The starting design is a 68-residue minibinder, two helices joined by an aspartate-rich loop, and in the model it finds no reliable way to sit on its target. That target is a P2X purinoreceptor 7 intracellular domain-containing protein from Aspidochirotida.

Target sequence: MTGRNEGGPRPYDFEPILARPRSPNAGHNVMPPVPRNEIDEERNRLLNMNWCSCGLCVFMPTEKECTCCNEVDNCREKLNSNSCITELPDFHNVCLDKTVLRTAIVMVRYARGLTNAQDHYDKKTYRYAAYRSFTAWIHGALGKRQRRVIPACAVSAIRSAYPAEDGIYQGFLEAQGEVEDALLL

Starting design: NELKKEFKKYKVAFKKLAPMHKDMIKNYEEDDDDDYDDDDKIFVKRLKEIIKIGNIALEKIEKELDKL

Structure prediction before any mutation:
């Protein structure tokens, strides 16, 4: 019997959590009493860019996605001081170069058993390939259900190179099961 | 000249991608057998195949381009 699902998508086959709303968080993790509202706003990554030390991040739809590359240990190992992961030549070569991404798409499609060559892949397919390549480049081997957030600066650069026609970026729906997935990102 | 430039782009791309995919294969085979089903085995087998095919193809194409 082969009807069992093994859980989420394959490794490296996801778009980061982004603009679409998560489960409604009204009342979720309600802030402390009113006198601390101003402090919570300074710590709320949706309200300021204090969390960005590389200078190239953008606001993301959730606080978890508002992550600077300097906050990701494996990114820091590749950085020198005062640089952004997106400024490394390897970032361009791995995550933005159309020839590299097309090659990655073909390899993954072959591995999935898809035999038809396509002359053209849409920008969503290129973004997914870029996210997969970034994750493999930065984190190496992740487990089947393990996911790491992609820094906002990297997401911004990838979306600028391969923008969605309608400006809508679909996030990862299984984020709603996050009780078991504290390390999925 | 244009063919040689385009080939070099693909060679660089493959050289960066193949090691990353080999690391992913090791994770599938070494880390957690309980989540390693038949579809994952087929995916890993084909990924190994395309890496091997790519290496052979790059060597053959480079040889032919050096004749130009």
């Amino acid at each position: 019997m082969t009807g069992r699902n093994e859980g989420g998508p394959r490794p490296y086959d996801f778009e980061p959590i982004l603009a679409r709303p998560r489960s409604p968080n009204a009342g979720h993790n309600v802030m402390p009493p009113v006198p601390r509202n101003e402090i919570d706003e300074e710590r709320n990554r949706l309200l300021n860019m204090n969390w960005c030390s590389c200078g190239l991040c953008v606001f993301m739809p959730t606080e978890k996605e508002c992550t600077c590359c300097n906050e990701v240990d494996n990114c820091r190992e590749k950085l020198n001081s005062n640089s952004c992961i997106t400024e490394l030549p390897d970032f361009h070569n791995v995550c933005l170069d159309k020839t590299v991404l097309r090659t990655a798409i073909v390899m993954v499609r072959y591995a999935r058993g898809l035999t038809n060559a396509q002359d053209h892949y849409d920008k969503k397919t290129y973004r997914y390939a870029a996210y997969r390549s970034f994750t493999a480049w930065i984190h190496g081997a992740l487990g089947k259900r393990q996911r790491r957030v992609i820094p906002a600066c990297a997401v911004s650069a990838i979306r600028s190179a391969y923008p969605a026609e309608d400006g809508i970026y679909q996030g990862f729906l299984e984020a709603q099961g996050e009780v078991e997935d504290a390390l999925l990102l | 000249n244009e063919l040689k430039k385009e080939f070099k782009k693909y060679k660089v791309a493959f050289k960066k991608l193949a090691p990353m995919h080999k690391d992913m294969i090791k994770n599938y085979e070494e880390d957690d057998d309980d989540d390693y089903d038949d579809d994952d085995k087929i995916f890993v087998k084909r990924l190994k195949e395309i890496i091997k095919i790519g290496n052979i193809a790059l060597e053959k194409i480079e040889k032919e381009l050096d004749k130009l």

All structures here are computed, and each outcome comes from comparing predicted interfaces rather than from measurement. Mutations are always in the binder, and the residues they are said to touch are the target's.

The first trial, D35K, reverses a charge in the loop, where D35 has no defined partner. With D35K in place, the binder appears in the model to match the starting design. Its position remains uncertain, so the trial says little about which charge belongs here. The mutation is not kept.

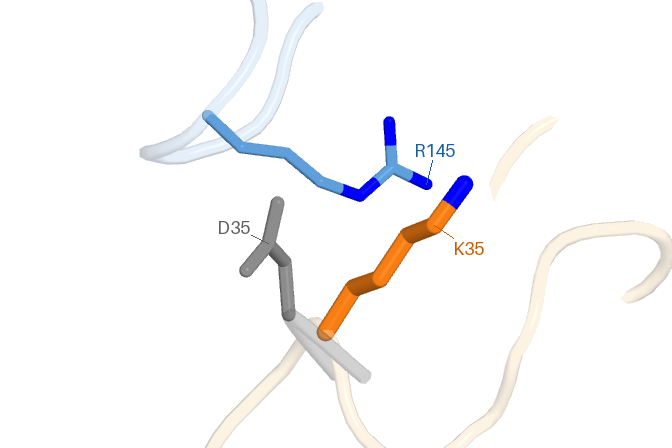
D35K near target R145 in an overlay of the two binders, with the old side chain gray, the new one orange and target residues blue. Throughout, dashed lines are the polar contacts of just the one model drawn; some don't hold up in repeat predictions, and the text doesn't count them.

The second trial combines L17A and M20E in the first helix with R46K in the second, all at positions without established contacts. With these in place, the binder is predicted to underperform the starting design. It still has no settled position. Giving up two hydrophobic side chains may remove surface useful for docking, but no contacts are available to confirm this.

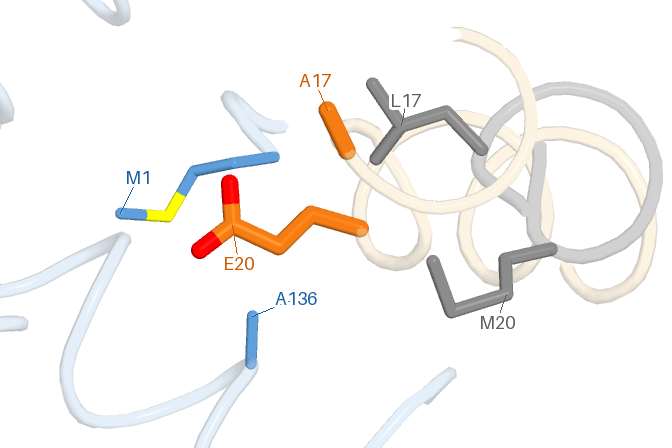
L17A and M20E in an overlay, with target M1 and A136.

The third trial makes D23Q and Y28L in the first helix and L47I in the second, again at residues with no known partners. Predicted binding to the target shows a loss relative to the starting design. No dependable arrangement emerges to explain the loss, and all three mutations are dropped.

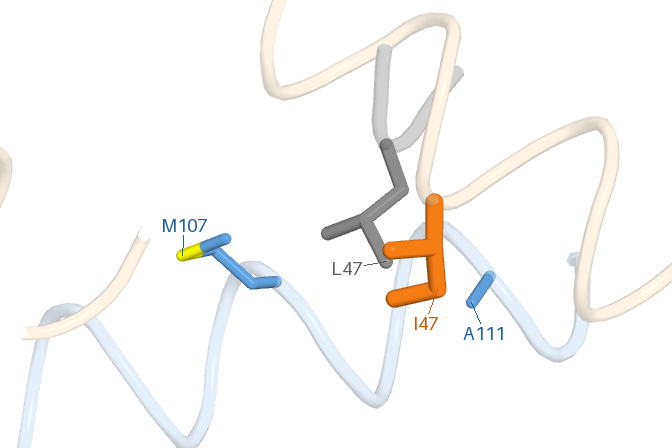
L47I with target M107 and A111.

The fourth trial, N27K, replaces a short amide late in the first helix, so far without a defined contact, with a long, positively charged side chain. The mutation boosts predicted affinity for the target. The binder now takes up a definite position, with K27 resting against A141 in a target loop. Lysine's extra reach may help to locate the helix, although this contact hardly explains the whole change. The N27K variant becomes the best design so far.

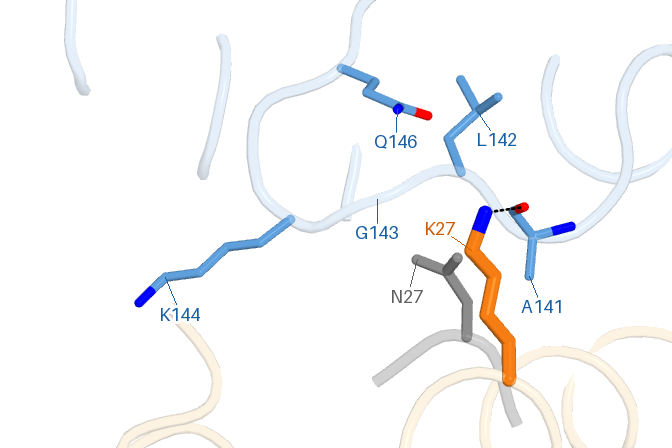
N27K with target A141, L142, G143, K144 and Q146.

The fifth trial combines L17Y, F43H, E49M and I50L. L17 lies against the target's V100, T103, A104 and M107, and F43 against A111 and R112. E49 touches and hydrogen-bonds to Y110, while I50 meets M107 and Y110. The modelled interaction with the target suffers badly compared with the best design so far, and the binder loses its defined position. Tyrosine may be too bulky at 17, histidine is more polar than phenylalanine, and methionine cannot reproduce glutamate's hydrogen bond. Any of these could contribute.

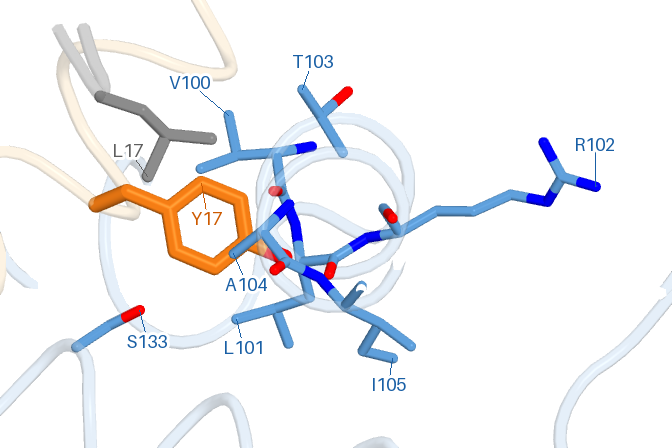
L17Y in an overlay, with the target stretch from V100 to I105 and S133.

The sixth trial makes F14N, L17E and R46Y. F14 shares the target's M107 with L17, while R46 lies along Y110, A111 and G113 and hydrogen-bonds to the backbone of Y110. With these mutations, the binder appears in the model to bind far less well than the best design so far. It again cannot be placed reliably. A likely cause is the arrival of an amide and a charge on a largely nonpolar patch, where they would shed water with little in return, though losing the arginine may also matter.

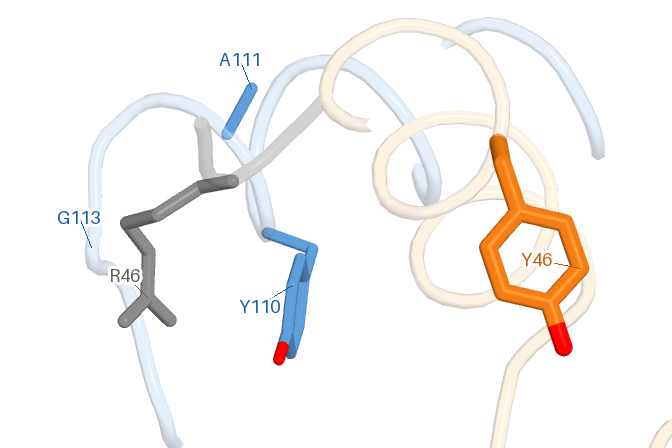
R46Y in an overlay, with target Y110, A111 and G113.

The seventh trial, H21Y, changes a ring in the first helix that rests on the target's M107. With H21Y in place, the binder is predicted to outperform the best design so far by a wide margin. Y21 keeps the same partner, and the binder's M24 gains contact with A136 and G140. Methionine packs well against aromatic rings, so the larger tyrosine probably covers M107 better and may help seat the neighboring turn of helix. H21Y is carried forward.

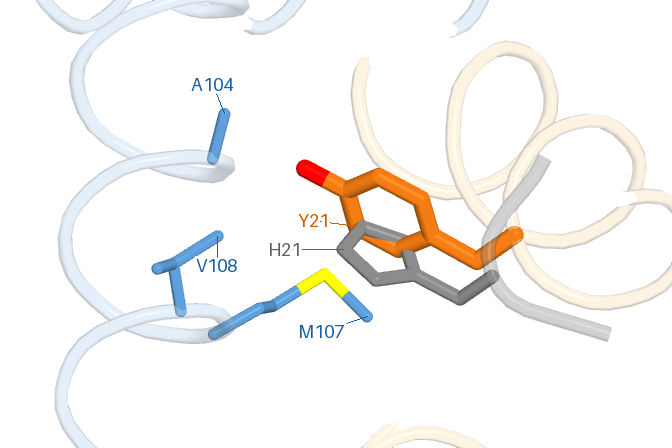
H21Y with target A104, M107 and V108.

The eighth trial combines M20I, D34A, D39E and I42L. M20 sits against the target's V94, A136 and W137, I42 only grazes A111, and neither aspartate has a lasting contact. Predicted binding shows a gain over the best design so far. I20 and L42 keep the same partners, A34 stays free, and E39 forms a salt bridge with K144. Meanwhile the binder's L17 loses M107, D35 loses its packing on R145, and R46 loses its backbone hydrogen bond. The stiffer isoleucine or the longer reach of glutamate may outweigh these losses, but their effects cannot be separated. All four mutations are kept.

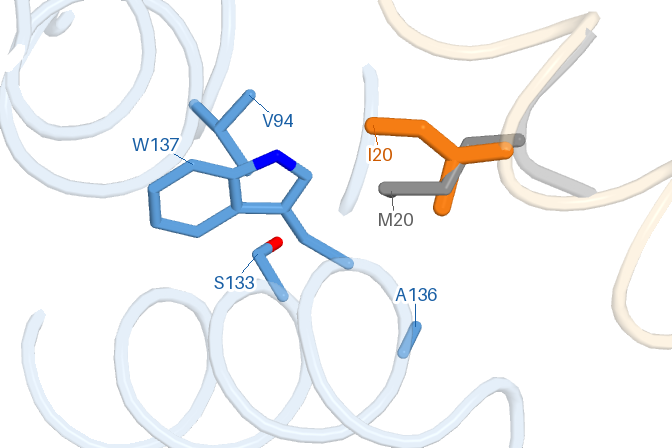
M20I with target V94, S133, A136 and W137.

The ninth trial, D40E, lengthens an acid early in the second helix that leans on K144 and forms salt bridges with K144 and R145. The mutation leaves predicted affinity about level with the best design so far. E40 only brushes these residues, which suggests that the precise pairing adds little, perhaps because other acids lie nearby. D40 stays.

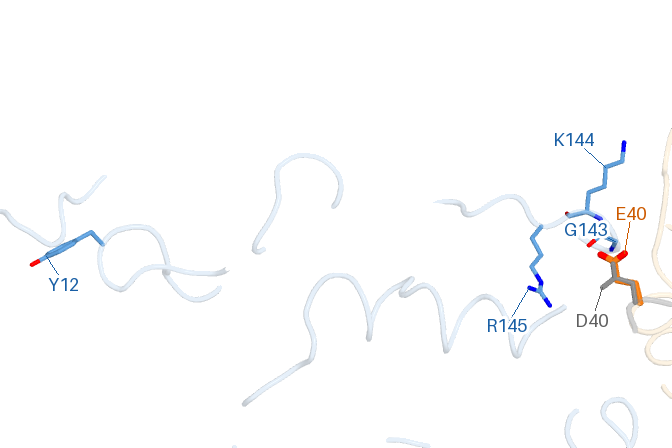
D40E with target Y12, G143, K144 and R145.

The tenth trial makes K9E, E49R and I51E. K9 and I51 lie at the fringe of the target's T99 and M107, respectively, and E49 hydrogen-bonds to Y110. The modelled interaction suffers severely relative to the best design so far, and no reliable placement survives. Arginine cannot accept a hydrogen bond as glutamate does, and a charge at 51 may disturb packing between the binder's own helices. Neither explanation is tested alone.

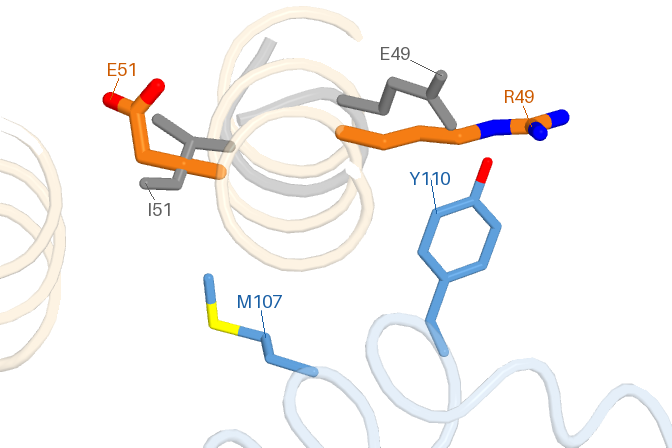
E49R and I51E in an overlay, with target M107 and Y110.

The eleventh trial combines K16L, D23R and I50V. K16 touches and hydrogen-bonds to the target's N93, D23 has no steady partner, and I50 contacts M107 and Y110. With these in place, the binder appears in the model to outbind the best design so far. L16 gives up the hydrogen bond but spreads across N93, V94 and V100, R23 hydrogen-bonds to the backbone of W137, and V50 keeps the same partners. The binder's L17 regains M107 and K27 bonds to the backbone of H139, while E39 loses its salt bridge. Broader hydrophobic cover and basic side chains reaching backbone carbonyls at the end of a target helix plausibly share the credit. All three mutations are carried forward.

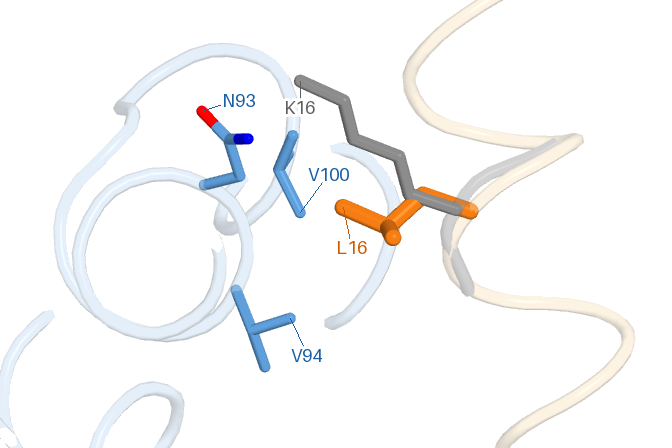
K16L with target N93, V94 and V100.

The twelfth trial makes A13V, L16F and R46I. A13 nestles against the target's T99, V100 and T103, L16 covers N93, V94 and V100, and R46 runs along Y110, A111 and G113. This binder is predicted to fall far short of the best design so far, and its position becomes undefined. Larger side chains at 13 and 16 may crowd a close fit around V100, while isoleucine at 46 lacks arginine's reach and charge.

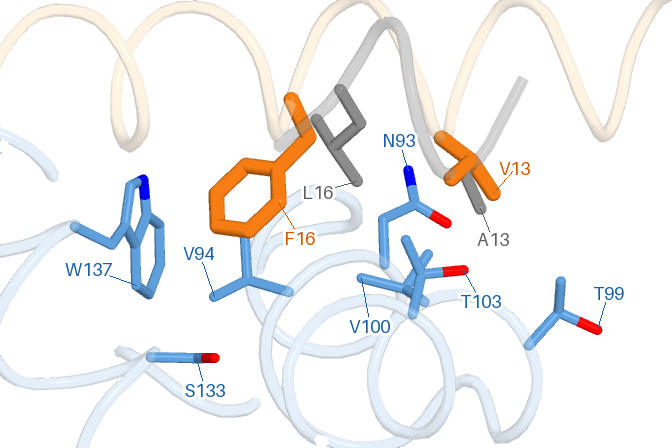
L16F and A13V with target N93, V94, T99, V100, T103, S133 and W137.

The thirteenth trial, D35G, removes a loop side chain that forms a salt bridge with R145, at a residue whose backbone hydrogen-bonds to K144. Predicted binding shows parity with the best design so far. G35 makes no lasting contact, so these interactions seem dispensable, as exposed polar pairs competing with water often are. D35 is retained.

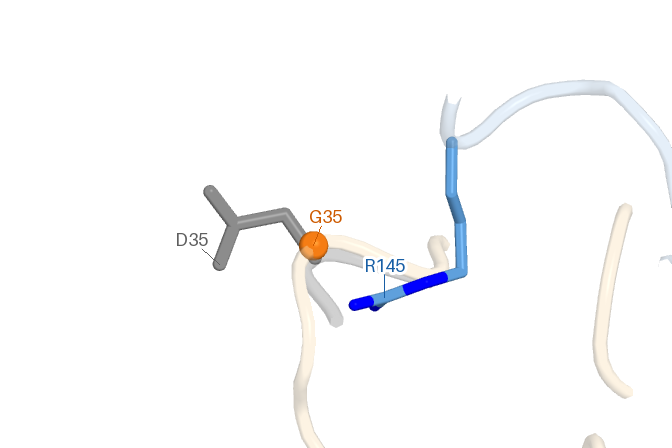
D35G with target R145.

The fourteenth trial, Y36F, takes the hydroxyl off a loop residue that rests against K144. The mutation spares predicted affinity, roughly equalling the best design so far. F36 has no steady partner, which again suggests that the loop contributes little. Y36 stays.

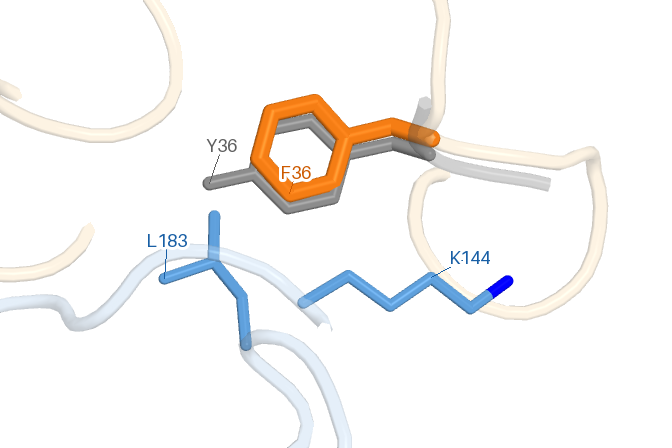
Y36F with target K144 and L183.

The fifteenth trial combines D40Y, F43I, R46K and V50T, all in the second helix. D40 pairs with the target's K144, F43 contacts A111, R112 and L142, R46 spans Y110, A111 and G113, and V50 meets M107 and Y110. The modelled interaction suffers greatly against the best design so far. Y40 exchanges the salt bridge for contact with L142, I43 merely grazes A111, and K46 keeps only A111. T50 holds its partners but brings a hydroxyl to a hydrophobic spot, and the binder's R23 and E49 lose their hydrogen bonds. The likely cause is thinner packing along the helix, with no single mutation shown to be responsible.

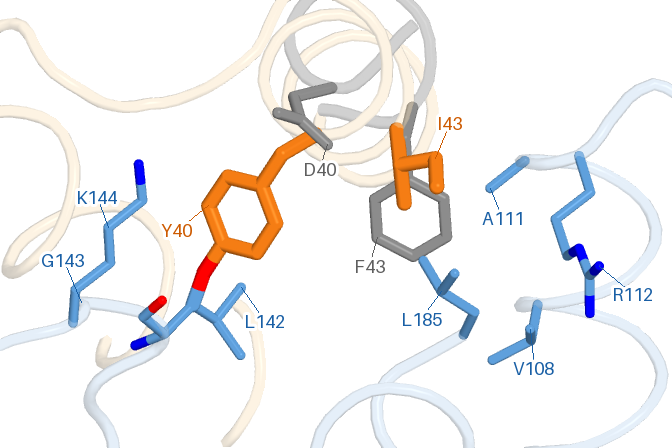
F43I and D40Y with target V108, A111, R112, L142, G143, K144 and L185.

The sixteenth trial makes R23H, M24R and K27R. R23 and K27 hydrogen-bond to the backbones of the target's W137 and H139, K27 also touches G140 and A141, and M24 lies on G140 and L142. With these mutations, the binder appears in the model to bind much more weakly than the best design so far. Both hydrogen bonds disappear: H23 rests on G140, R27 keeps only A141, and R24 skims A136, G140 and A141. Added positive charge evidently does not suffice, and the length and shape of each side chain probably matter here.

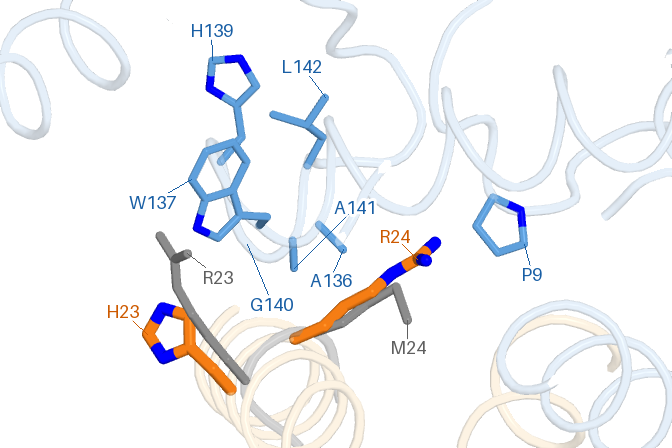
M24R and R23H with target P9, A136, W137 and H139 to L142.

The seventeenth trial combines M24L, D40Q and L47V. M24 contacts the target's G140 and L142, D40 pairs with K144, and L47 sits on A111. The binder is predicted to underperform the best design so far. L24 only brushes the target's Y12, A136, G140 and A141, Q40 grazes K144, L183 and L185, and V47 hardly reaches A111. The binder's Y21 gains V108, but R46 loses G113 and I53 loses Y110. Since D40E weakens the same salt bridge without penalty, looser packing at 24 and 47 is a plausible cause, though the lost charge may count too.

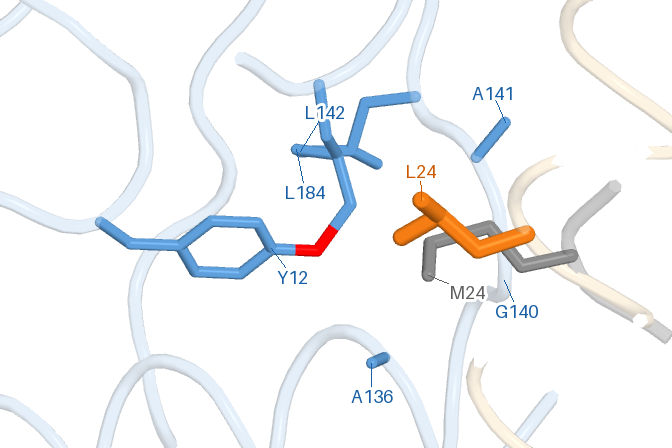
M24L with target Y12, A136, G140, A141, L142 and L184.

The best design overall is the one from the eleventh trial, carrying K16L, M20I, H21Y, D23R, N27K, D34A, D39E, I42L and I50V. It has a confidently modelled interface and is predicted to bind far better than the starting design.

Final design: NELKKEFKKYKVAFKLLAPIYKRMIKKYEEDDDADYDDEDKLFVKRLKEVIKIGNIALEKIEKELDKL

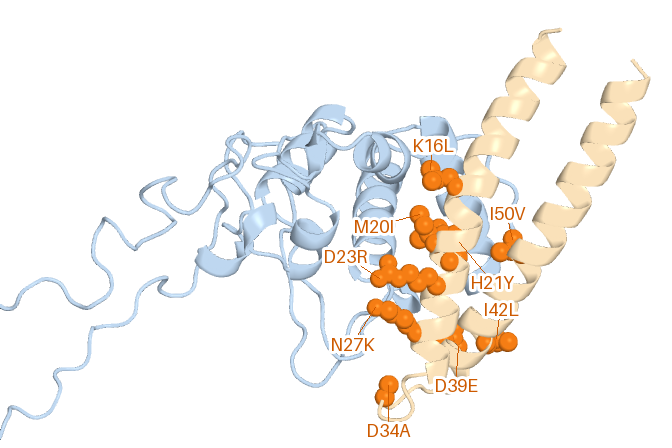
The final complex, with the target pale blue, the binder pale orange and side chains that differ from the start as orange spheres.

The predictions favor a binder that lays a close-fitting hydrophobic face along the target helix running from T99 to R112. On the binder's first helix, this means a small residue at 13, leucines at 16 and 17, and aromatic rings at 14 and 21 against the target's M107, with isoleucine at 20 reaching V94, A136 and W137. Further along, R23 and K27 supply long hydrogen-bond donors for the target backbone, and flexible M24 lies over G140 and L142. On the second helix, the favored set is F43, R46 and L47 around the target's A111, with E49, V50 and I53 around Y110. Tyrosine at 21 and lysine at 27 have the clearest support, since each improves the prediction alone; the other preferences are inferred from contacts and grouped mutations.

The predictions argue against charged or polar groups on the hydrophobic face, extra bulk at 13, 16 and 17, and shorter side chains at 43, 46 and 47. The binder's acidic loop and D40 face the target's K144 and R145, but the single changes tried at 35, 36 and 40 make little difference, so the expected affinity seems to rest mainly on the fit of the two helices.